# Tuning a nanobody against a DUF2218 protein

The target was a DUF2218 domain-containing protein, and the sequence used may be just one domain of it. The binding site was a face of beta strands and the loops around it, mixing hydrophobic side chains with acidic ones.

Target sequence: MPLSRAEIATPSGERLMSRLCQHWAHKFDVEQSEQQATITFEAGTCLMYAEPERLLVSIETLEEEHLDQLEGVVESHLVRMAKDEPLEIVWEN

Starting nanobody, 115 residues: EVQLVESGGGLVQAGESLRLSCAASGSISSFTMVGWYRQPPGKQREGVAAIMPKNKEIYAESVKGRFAISKANAKNTVYLQMNSLRPEDTAVYYCKVLRFFQRYWGQGTQVTVSS

In silico complex, binder last:
């Protein structure tokens, strides 16, 4: 079952989530509310939920190879958008 | 709480078709993703097909062109049409729905394809 989750400690969850959604809005389907977002990629979905001190991220695909690819893509974009804020991202399957 | 009940499994010959149904206790129009997974004998569960937001359909390579996923929102039911069945399609088939971070699984229905 290709599913990964991360709980990222950050006070910037809503901002990071919004930046990520804005980045991909022209290429993928993005649904966003104040605390929640869904980005639909070709091979899977990324769900995010922003809390005051953490960002919850969940990625689901049909195939394991696609899961690994999406983990890398989402992680690299979040790290870049966090700029000088260090993020510790640990994917749990 | 969402409950899912699969039906339509059985024993068939290679080349035949089956249609699986998954009845949900809640409105399926509110789910982020609905899909079918399967567990072949002695193997890990694998994805088969899913309907993503905006009714985008995705399929595992092994079933493309043979299987078709659909849903009937008014009936809260997800379907899997399985055509040109092969012995390697033998598995327990599971329905799954995703409501944001909440995941719900059915009990599974056995599909056995004999040569």
């Amino acid at each position: 079952m290709p599913l990964s989750r991360a709980e990222i400690a950050t006070p910037s969850g809503e901002r990071l989530m919004s930046r990520l959604c804005q980045h991909w809005a022209h290429k993928f389907d993005v649904e966003q509310s104040e605390q929640q977002a869904t980005i639909t990629f070709e091979a899977g979905t990324c769900l995010m939920y922003a809390e005051p001190e953490r960002l919850l991220v969940s990625i689901e695909t049909l195939e394991e190879e696609h899961l690994d690819q999406l983990e890398g893509v989402v992680e690299s974009h979040l790290v870049r958008m966090a700029k000088d804020e260090p993020l510790e991202i640990v994917w749990e399957n | 709480e969402v409950q899912l009940v699969e039906s339509g499994g059985g024993l068939v010959q290679a080349g035949e078709s089956l249609r699986l149904s998954c009845a949900a206790s809640g409105s399926i129009s509110s789910f982020t993703m609905v899909g079918w997974y399967r567990q072949p004998p002695g193997k890990q569960r694998e994805g088969v097909a899913a309907i993503m937001p905006k009714n985008k359909e995705i399929y595992a390579e092994s079933v493309k062109g043979r299987f078709a996923i659909s849903k009937a929102n008014a009936k809260n039911t997800v379907y899997l049409q399985m055509n040109s069945l092969r012995p390697e399609d033998t598995a327990v088939y599971y329905c799954k729905v995703l409501r944001f971070f909440q995941r719900y699984w059915g009990q599974g229905t056995q599909v056995t394809v004999s040569s």

Numbering runs sequentially along each chain, not by an antibody scheme. Every structure and outcome here was predicted by computer, and none was measured at the bench.

At the start, the nanobody's CDR2 lay near target D29, T40, E42 and L62. Its CDR3 covered target L47, Y49 and L56 and reached E60. Each candidate added one or more mutations to the reference, meaning the best nanobody up to that point, and was compared with it.

## 1. Position 32 in CDR1

T32->I was expected to reduce affinity. The threonine had only grazed target T38 and L47, and the isoleucine version could not be placed on the target reliably. Such light contacts did not explain the loss. The starting design remained the reference.

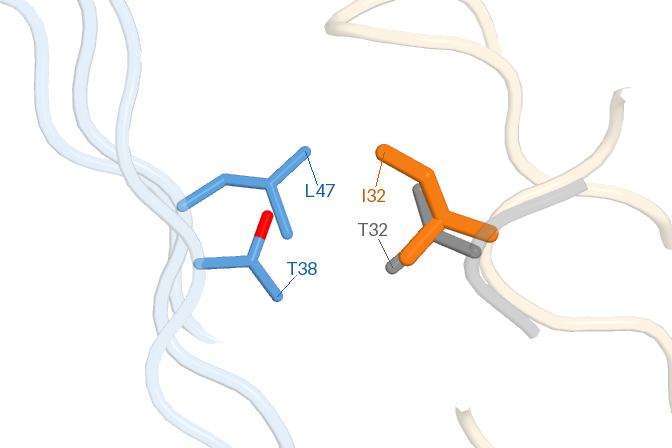
T32->I near target T38 and L47, with the old side chain gray, the new one orange and target residues blue. Each close-up shows one of several predicted models, with close polar atoms joined by dashes; the text goes by what most predictions agree on, which may be fewer bonds.

## 2. Position 53 in CDR2

P53->T made the modelled interaction much stronger. Proline had sat at the fringe of target D29, E31, T38 and T40. Threonine hydrogen-bonded to D29 and T40 and rested against E31, although nanobody M52 lost contact with target T45. Proline has no hydrogen-bond donor, so a residue able to engage this polar patch probably suited it better. This candidate became the reference.

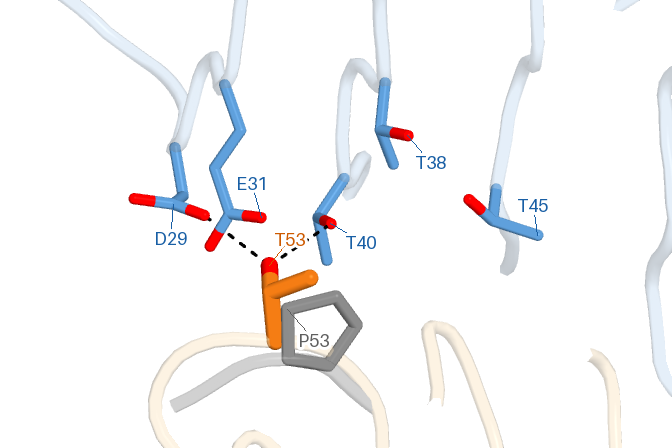
P53->T among target D29, E31, T38 and T40.

## 3. Positions 59 and 98

Y59->F/L98->R was predicted to bind far more weakly, and no dependable complex emerged. In CDR2, Y59 had brushed target L62 and E63, while L98 in CDR3 had leaned on target L47. A charge beside that leucine may have been costly, but the lost tyrosine hydroxyl could also have mattered. Neither mutation was kept.

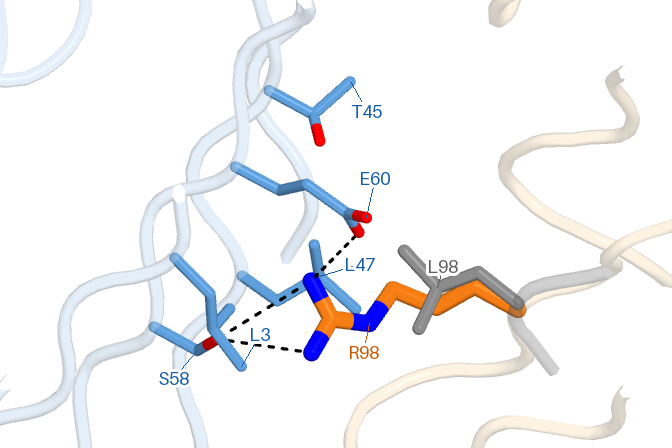
L98->R near target T45, L47 and E60.

## 4. Position 103 in CDR3

With R103->Y, predicted affinity decreased sharply and the binding mode became uncertain. The arginine had touched target L3, hydrogen-bonded to S58 and formed a salt bridge with E60. Tyrosine cannot supply that charge pairing, which apparently outweighed any repulsion between the arginine and nearby target R5. Arginine stayed.

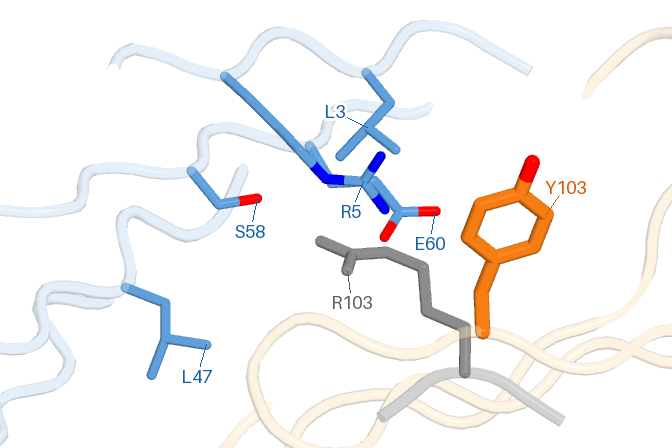
R103->Y beside target L3, R5, S58 and E60.

## 5. Position 32 with threonine at 53

T32->I, now added to the reference carrying T53, came out far behind in the prediction. The CDR1 side chain switched from target T38 to L47, and nanobody T53 lost its contact with target E31. A new hydrophobic contact evidently did not guarantee a gain, perhaps because the larger side chain disturbed the neighboring loop. The mutation was dropped.

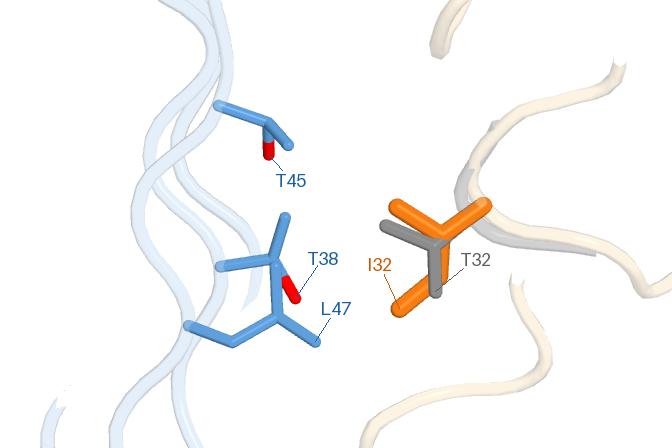
T32->I with target T38, T45 and L47.

## 6. Positions 53 and 55

T53->R/N55->D was expected to enhance affinity. In CDR2, R53 gave up the threonine's hydrogen bonds to target D29 and T40 but formed a salt bridge with E31. A backbone hydrogen bond between nanobody R45 and target M1 also disappeared.

Position 55 had no lasting target contact in either form. Matching a positive side chain to the acidic patch was therefore the likelier explanation, though the mutations were not tested separately. Both entered the reference.

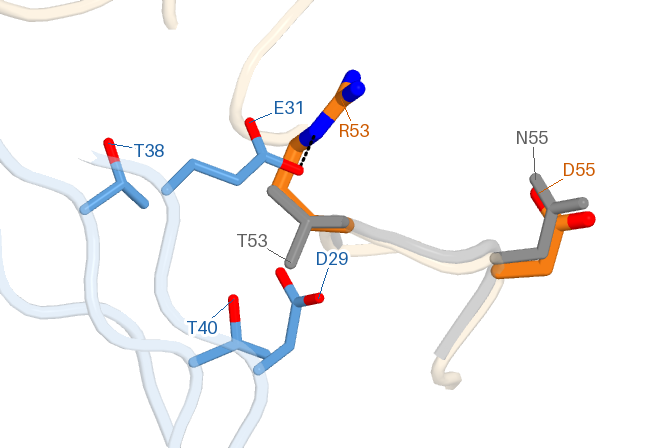
T53->R/N55->D near target D29, E31, T38 and T40.

## 7. Positions 101 and 103

The modelled interaction got much weaker with F101->Y/R103->Q in CDR3. F101 had spread across target L47, M48, Y49, L56 and S58. Tyrosine kept Y49 and L56 and gained a hydrogen bond to R5 involving the backbone. Q103 still touched target L3 but lost the bonds to S58 and E60.

New contacts from nanobody T32 and M33 to target T45, and from nanobody L98 to target E60, apparently did not compensate. The reference stood.

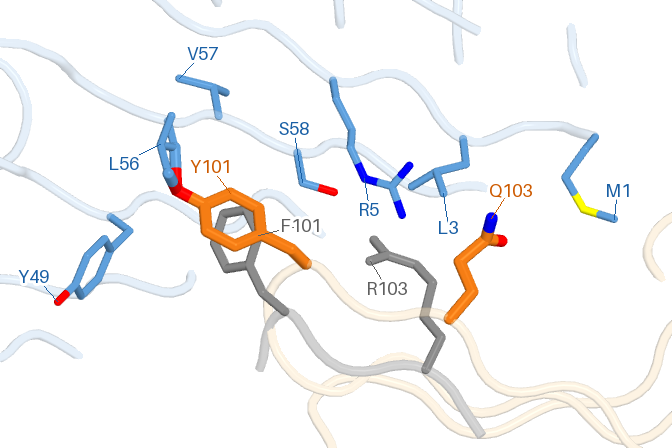
F101->Y/R103->Q beside target L3, R5, Y49, L56 and S58.

## 8. Positions 52 and 101

M52->W/F101->W was expected to reduce affinity greatly, and the model found no convincing arrangement of the two proteins. M52 in CDR2 had lain against target T40 and G44, and F101 against the patch around target Y49 and L56. Either site may have lacked room for tryptophan's double ring. Both mutations were discarded.

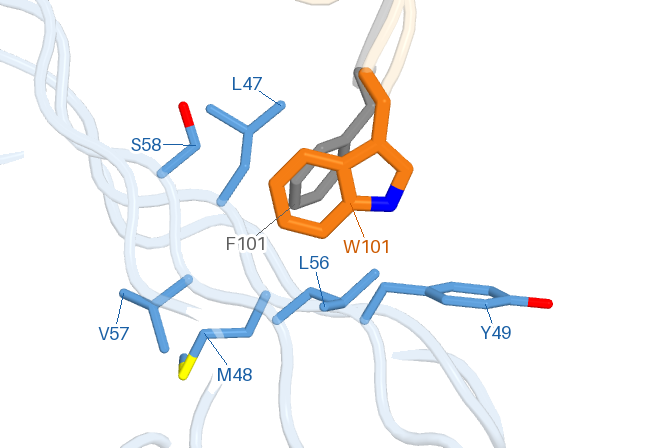
F101->W over target L47, M48, Y49 and L56.

## 9. Positions 58 and 100

For I58->A/F100->M, predicted affinity decreased steeply. I58 in CDR2 had nestled against target A43 and L62, whereas alanine only skimmed E42 and L62. In CDR3, methionine kept the phenylalanine's contacts with target Q36 and L47 but missed Y49. Nanobody E61 also lost its backbone hydrogen bond to target E63. Thinner hydrophobic packing at either position could account for the result, and the reference was unchanged.

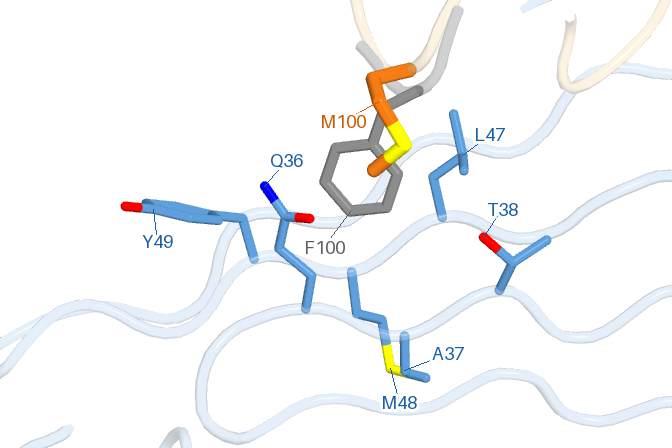
F100->M near target Q36, L47 and Y49.

## 10. Position 103 with arginine at 53

R103->Y, tried on the reference carrying R53 and D55, was predicted to bind more weakly. This time the tyrosine could be placed, lying against target L3 and R5. The hydrogen bond to S58 and the salt bridge with E60 were gone, suggesting that ring packing was a poor substitute for them. R103 was retained.

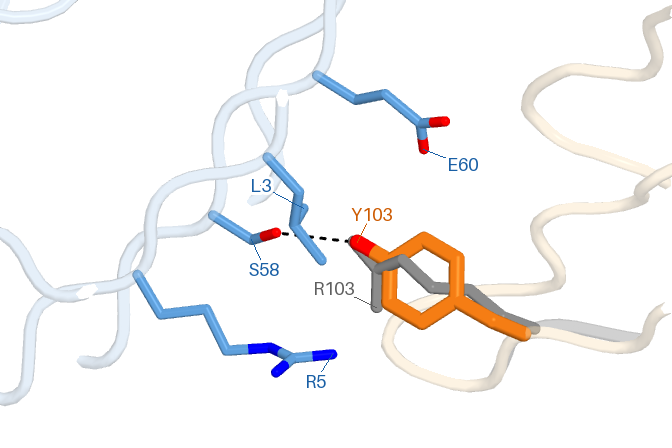
R103->Y with target L3, R5, S58 and E60.

## 11. Positions 50 and 100

A50->V/F100->L fell well behind in the prediction and yielded no trustworthy structure. A50 in CDR2 had been just within reach of target L62, and F100 had covered target Q36, L47 and Y49. Valine may have crowded its surroundings, or leucine may have covered less surface than the flat ring. Neither was carried forward.

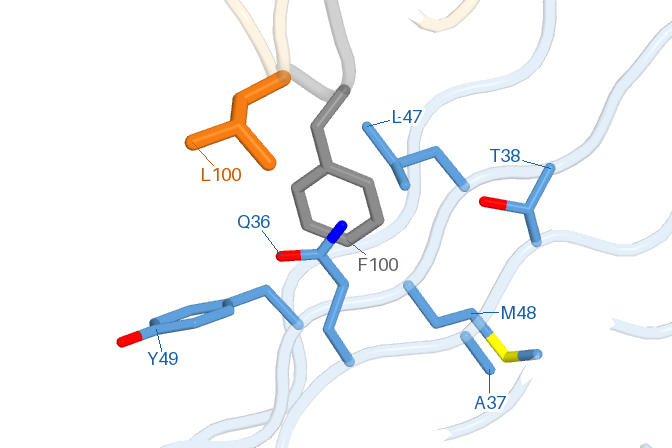
F100->L beside target Q36, L47 and Y49.

## 12. Positions 58 and 103

I58->P/R103->K was predicted to bind much more weakly, with no settled position on the target. Proline could have distorted the backbone where I58 met target A43 and L62. Lysine kept the positive charge but might not have reached both target S58 and E60 as arginine's broader tip did. The two effects could not be separated, and the reference held.

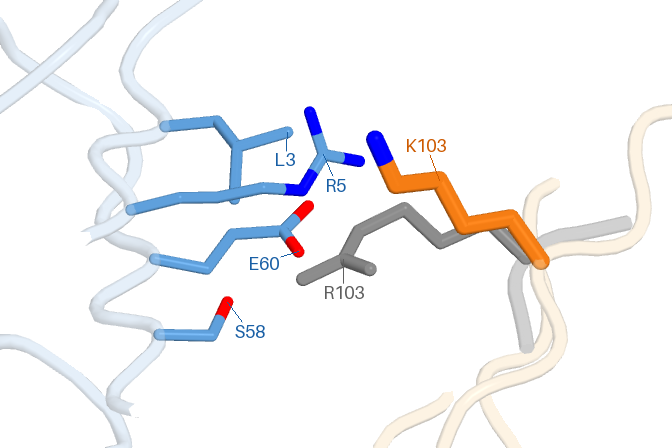
R103->K, with the candidate laid onto the reference's pose, near target L3, R5, S58 and E60.

## 13. Positions 52 and 54

M52->L/K54->G in CDR2 weakened the modelled interaction. Leucine preserved the methionine's contacts with target T40 and G44. Glycine, having no side chain, lost the lysine's salt bridge with target D29 and hardly reached that residue. The missing charge was the more visible cause, although glycine may also have loosened the loop. The pair was set aside.

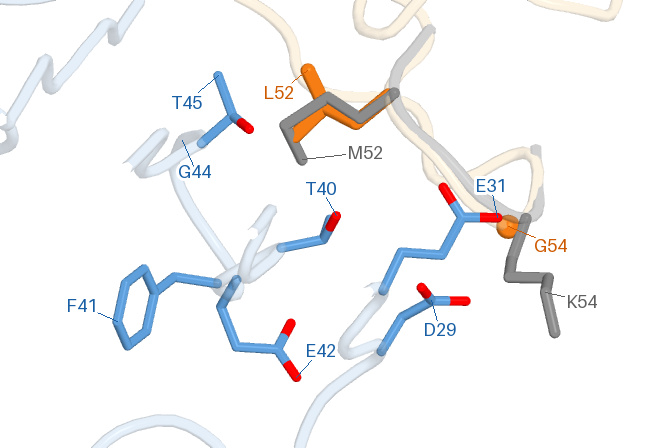
M52->L/K54->G near target D29, T40 and G44.

## 14. Positions 96 and 98

Predicted affinity decreased with K96->F/L98->F in CDR3. F96 could not replace the lysine's salt bridge with target E60, and F98 shifted from target L47 to L3 and E60. Hydrogen bonds from nanobody Y37 to target E60 and from nanobody E61 to target E63 vanished too.

Nanobody F101 and R103 gained hydrogen bonds to target R5 and M1, respectively. Even so, putting rings around an acidic side chain while removing one of its charged partners was probably a poor trade. The reference did not change.

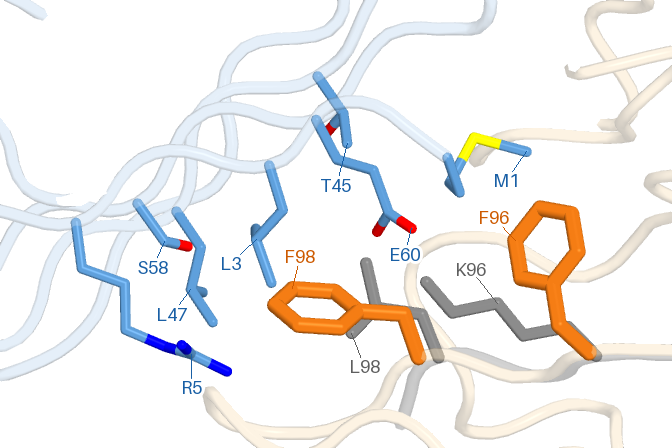
K96->F/L98->F around target L3, L47 and E60.

## 15. Positions 31 and 101

F31->M/F101->M was predicted to bind more tightly. Position 31 in CDR1 made no consistent target contact before or after. M101 kept target L47, M48, Y49 and L56, giving up only S58. Nanobody L98 and R103 now packed against target E60, while nanobody M33 and Y37 lost their packing and hydrogen bond there, respectively.

A flexible hydrophobic side chain may have let CDR3 settle more comfortably, but an indirect effect from position 31 could not be excluded. This candidate became the reference.

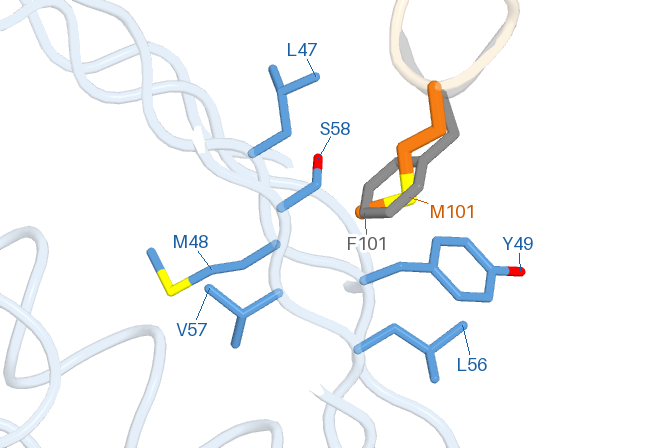
F101->M over target L47, M48, Y49 and L56.

## 16. Positions 53 and 56

R53->Y/K56->E was expected to reduce affinity severely, and no reliable complex was obtained. These CDR2 residues had formed salt bridges with target E31 and E42, respectively. The mutations removed both positive charges and put a negative one where it would probably repel E42. R53 and K56 stayed.

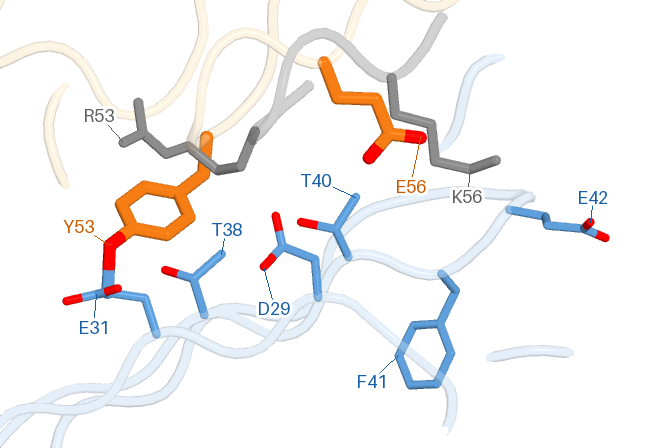
R53->Y/K56->E near target D29, E31 and E42.

## 17. Positions 58 and 100 revisited

I58->L/F100->D came out a long way behind in the prediction. Leucine maintained the contacts with target A43 and L62, but aspartate lost target Y49 and scarcely met Q36 and L47. Nanobody M101 lost target M48, and the backbone hydrogen bond between nanobody G47 and target L62 disappeared.

Nanobody M33 and Y37 regained target E60, apparently to little benefit. A short, charged side chain on a largely hydrophobic patch was the likelier problem. Neither mutation was adopted.

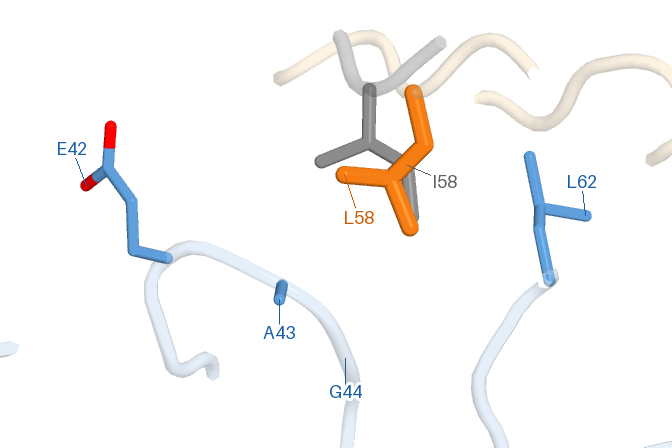
I58->L beside target A43 and L62.

## 18. Position 50 in CDR2

A50->R made the modelled interaction far weaker and left the nanobody's placement unresolved. Alanine had made only glancing contact with target L62. Arginine probably needed more room than this spot offered, so a positive charge was not useful everywhere on this acidic site. A50 remained.

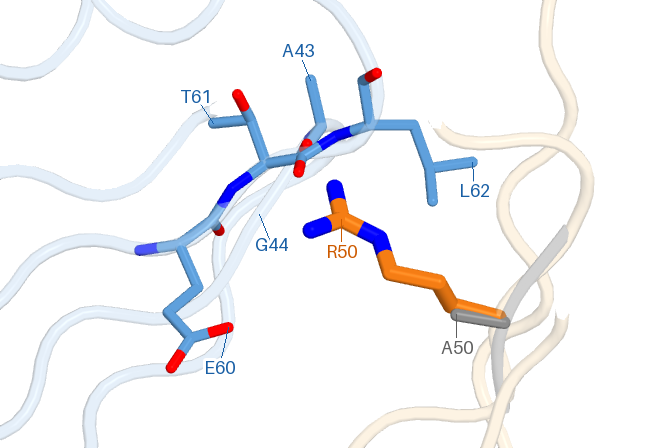
A50->R, with the candidate superimposed on the reference's pose, near target E60, T61 and L62.

## 19. Positions 58 and 103 revisited

With I58->F/R103->S, predicted affinity decreased markedly and no credible binding mode was found. Phenylalanine may have been too bulky beside target A43 and L62. Serine was short and uncharged, unlike the arginine that had linked target L3, S58 and E60. The reference was kept.

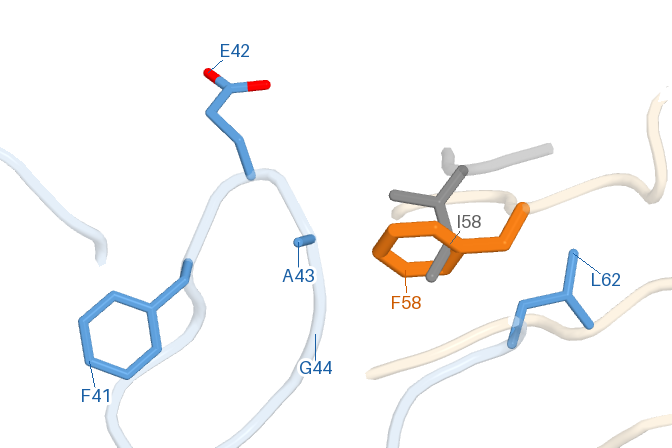
I58->F near target E42, A43 and L62.

## What the predictions favor

The best design was candidate 15, which carried F31->M/P53->R/N55->D/F101->M relative to the start. It was predicted to bind much more tightly than the starting nanobody, with a confidently modelled interface.

Final sequence: EVQLVESGGGLVQAGESLRLSCAASGSISSMTMVGWYRQPPGKQREGVAAIMRKDKEIYAESVKGRFAISKANAKNTVYLQMNSLRPEDTAVYYCKVLRFMQRYWGQGTQVTVSS

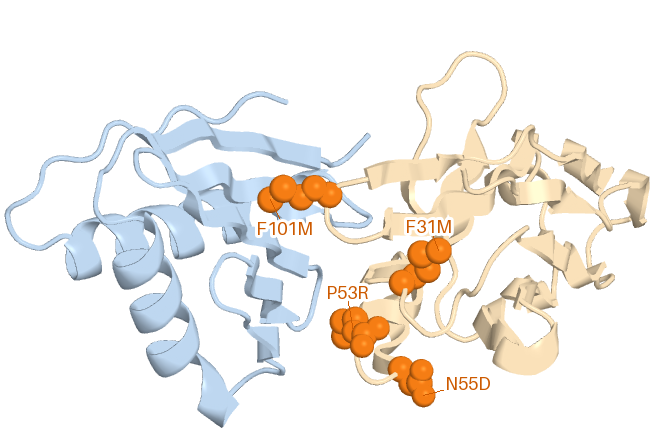
The final complex, with the target pale blue, the nanobody pale orange and the side chains that differ from the start as orange spheres.

The predictions favored positive side chains facing the target's acids. In CDR2, R53 paired with target E31, K56 paired with E42, and K54 lay against D29. In CDR3, K96 and R103 shared target E60, with R103 also bonding to S58.

They also favored well-fitted hydrophobic residues: nanobody L98, F100 and methionine at 101 over the target's L47, Y49 and L56 patch, M52 against target T40 and G44, and I58 against target A43 and L62.

The clearest things to avoid, each tested alone, were isoleucine at nanobody position 32, arginine at 50, tyrosine at 103 and the original proline at 53. Paired mutations also argued, less directly, against removing the other positive charges, replacing I58 or F100, or enlarging positions 52 and 101 to tryptophan.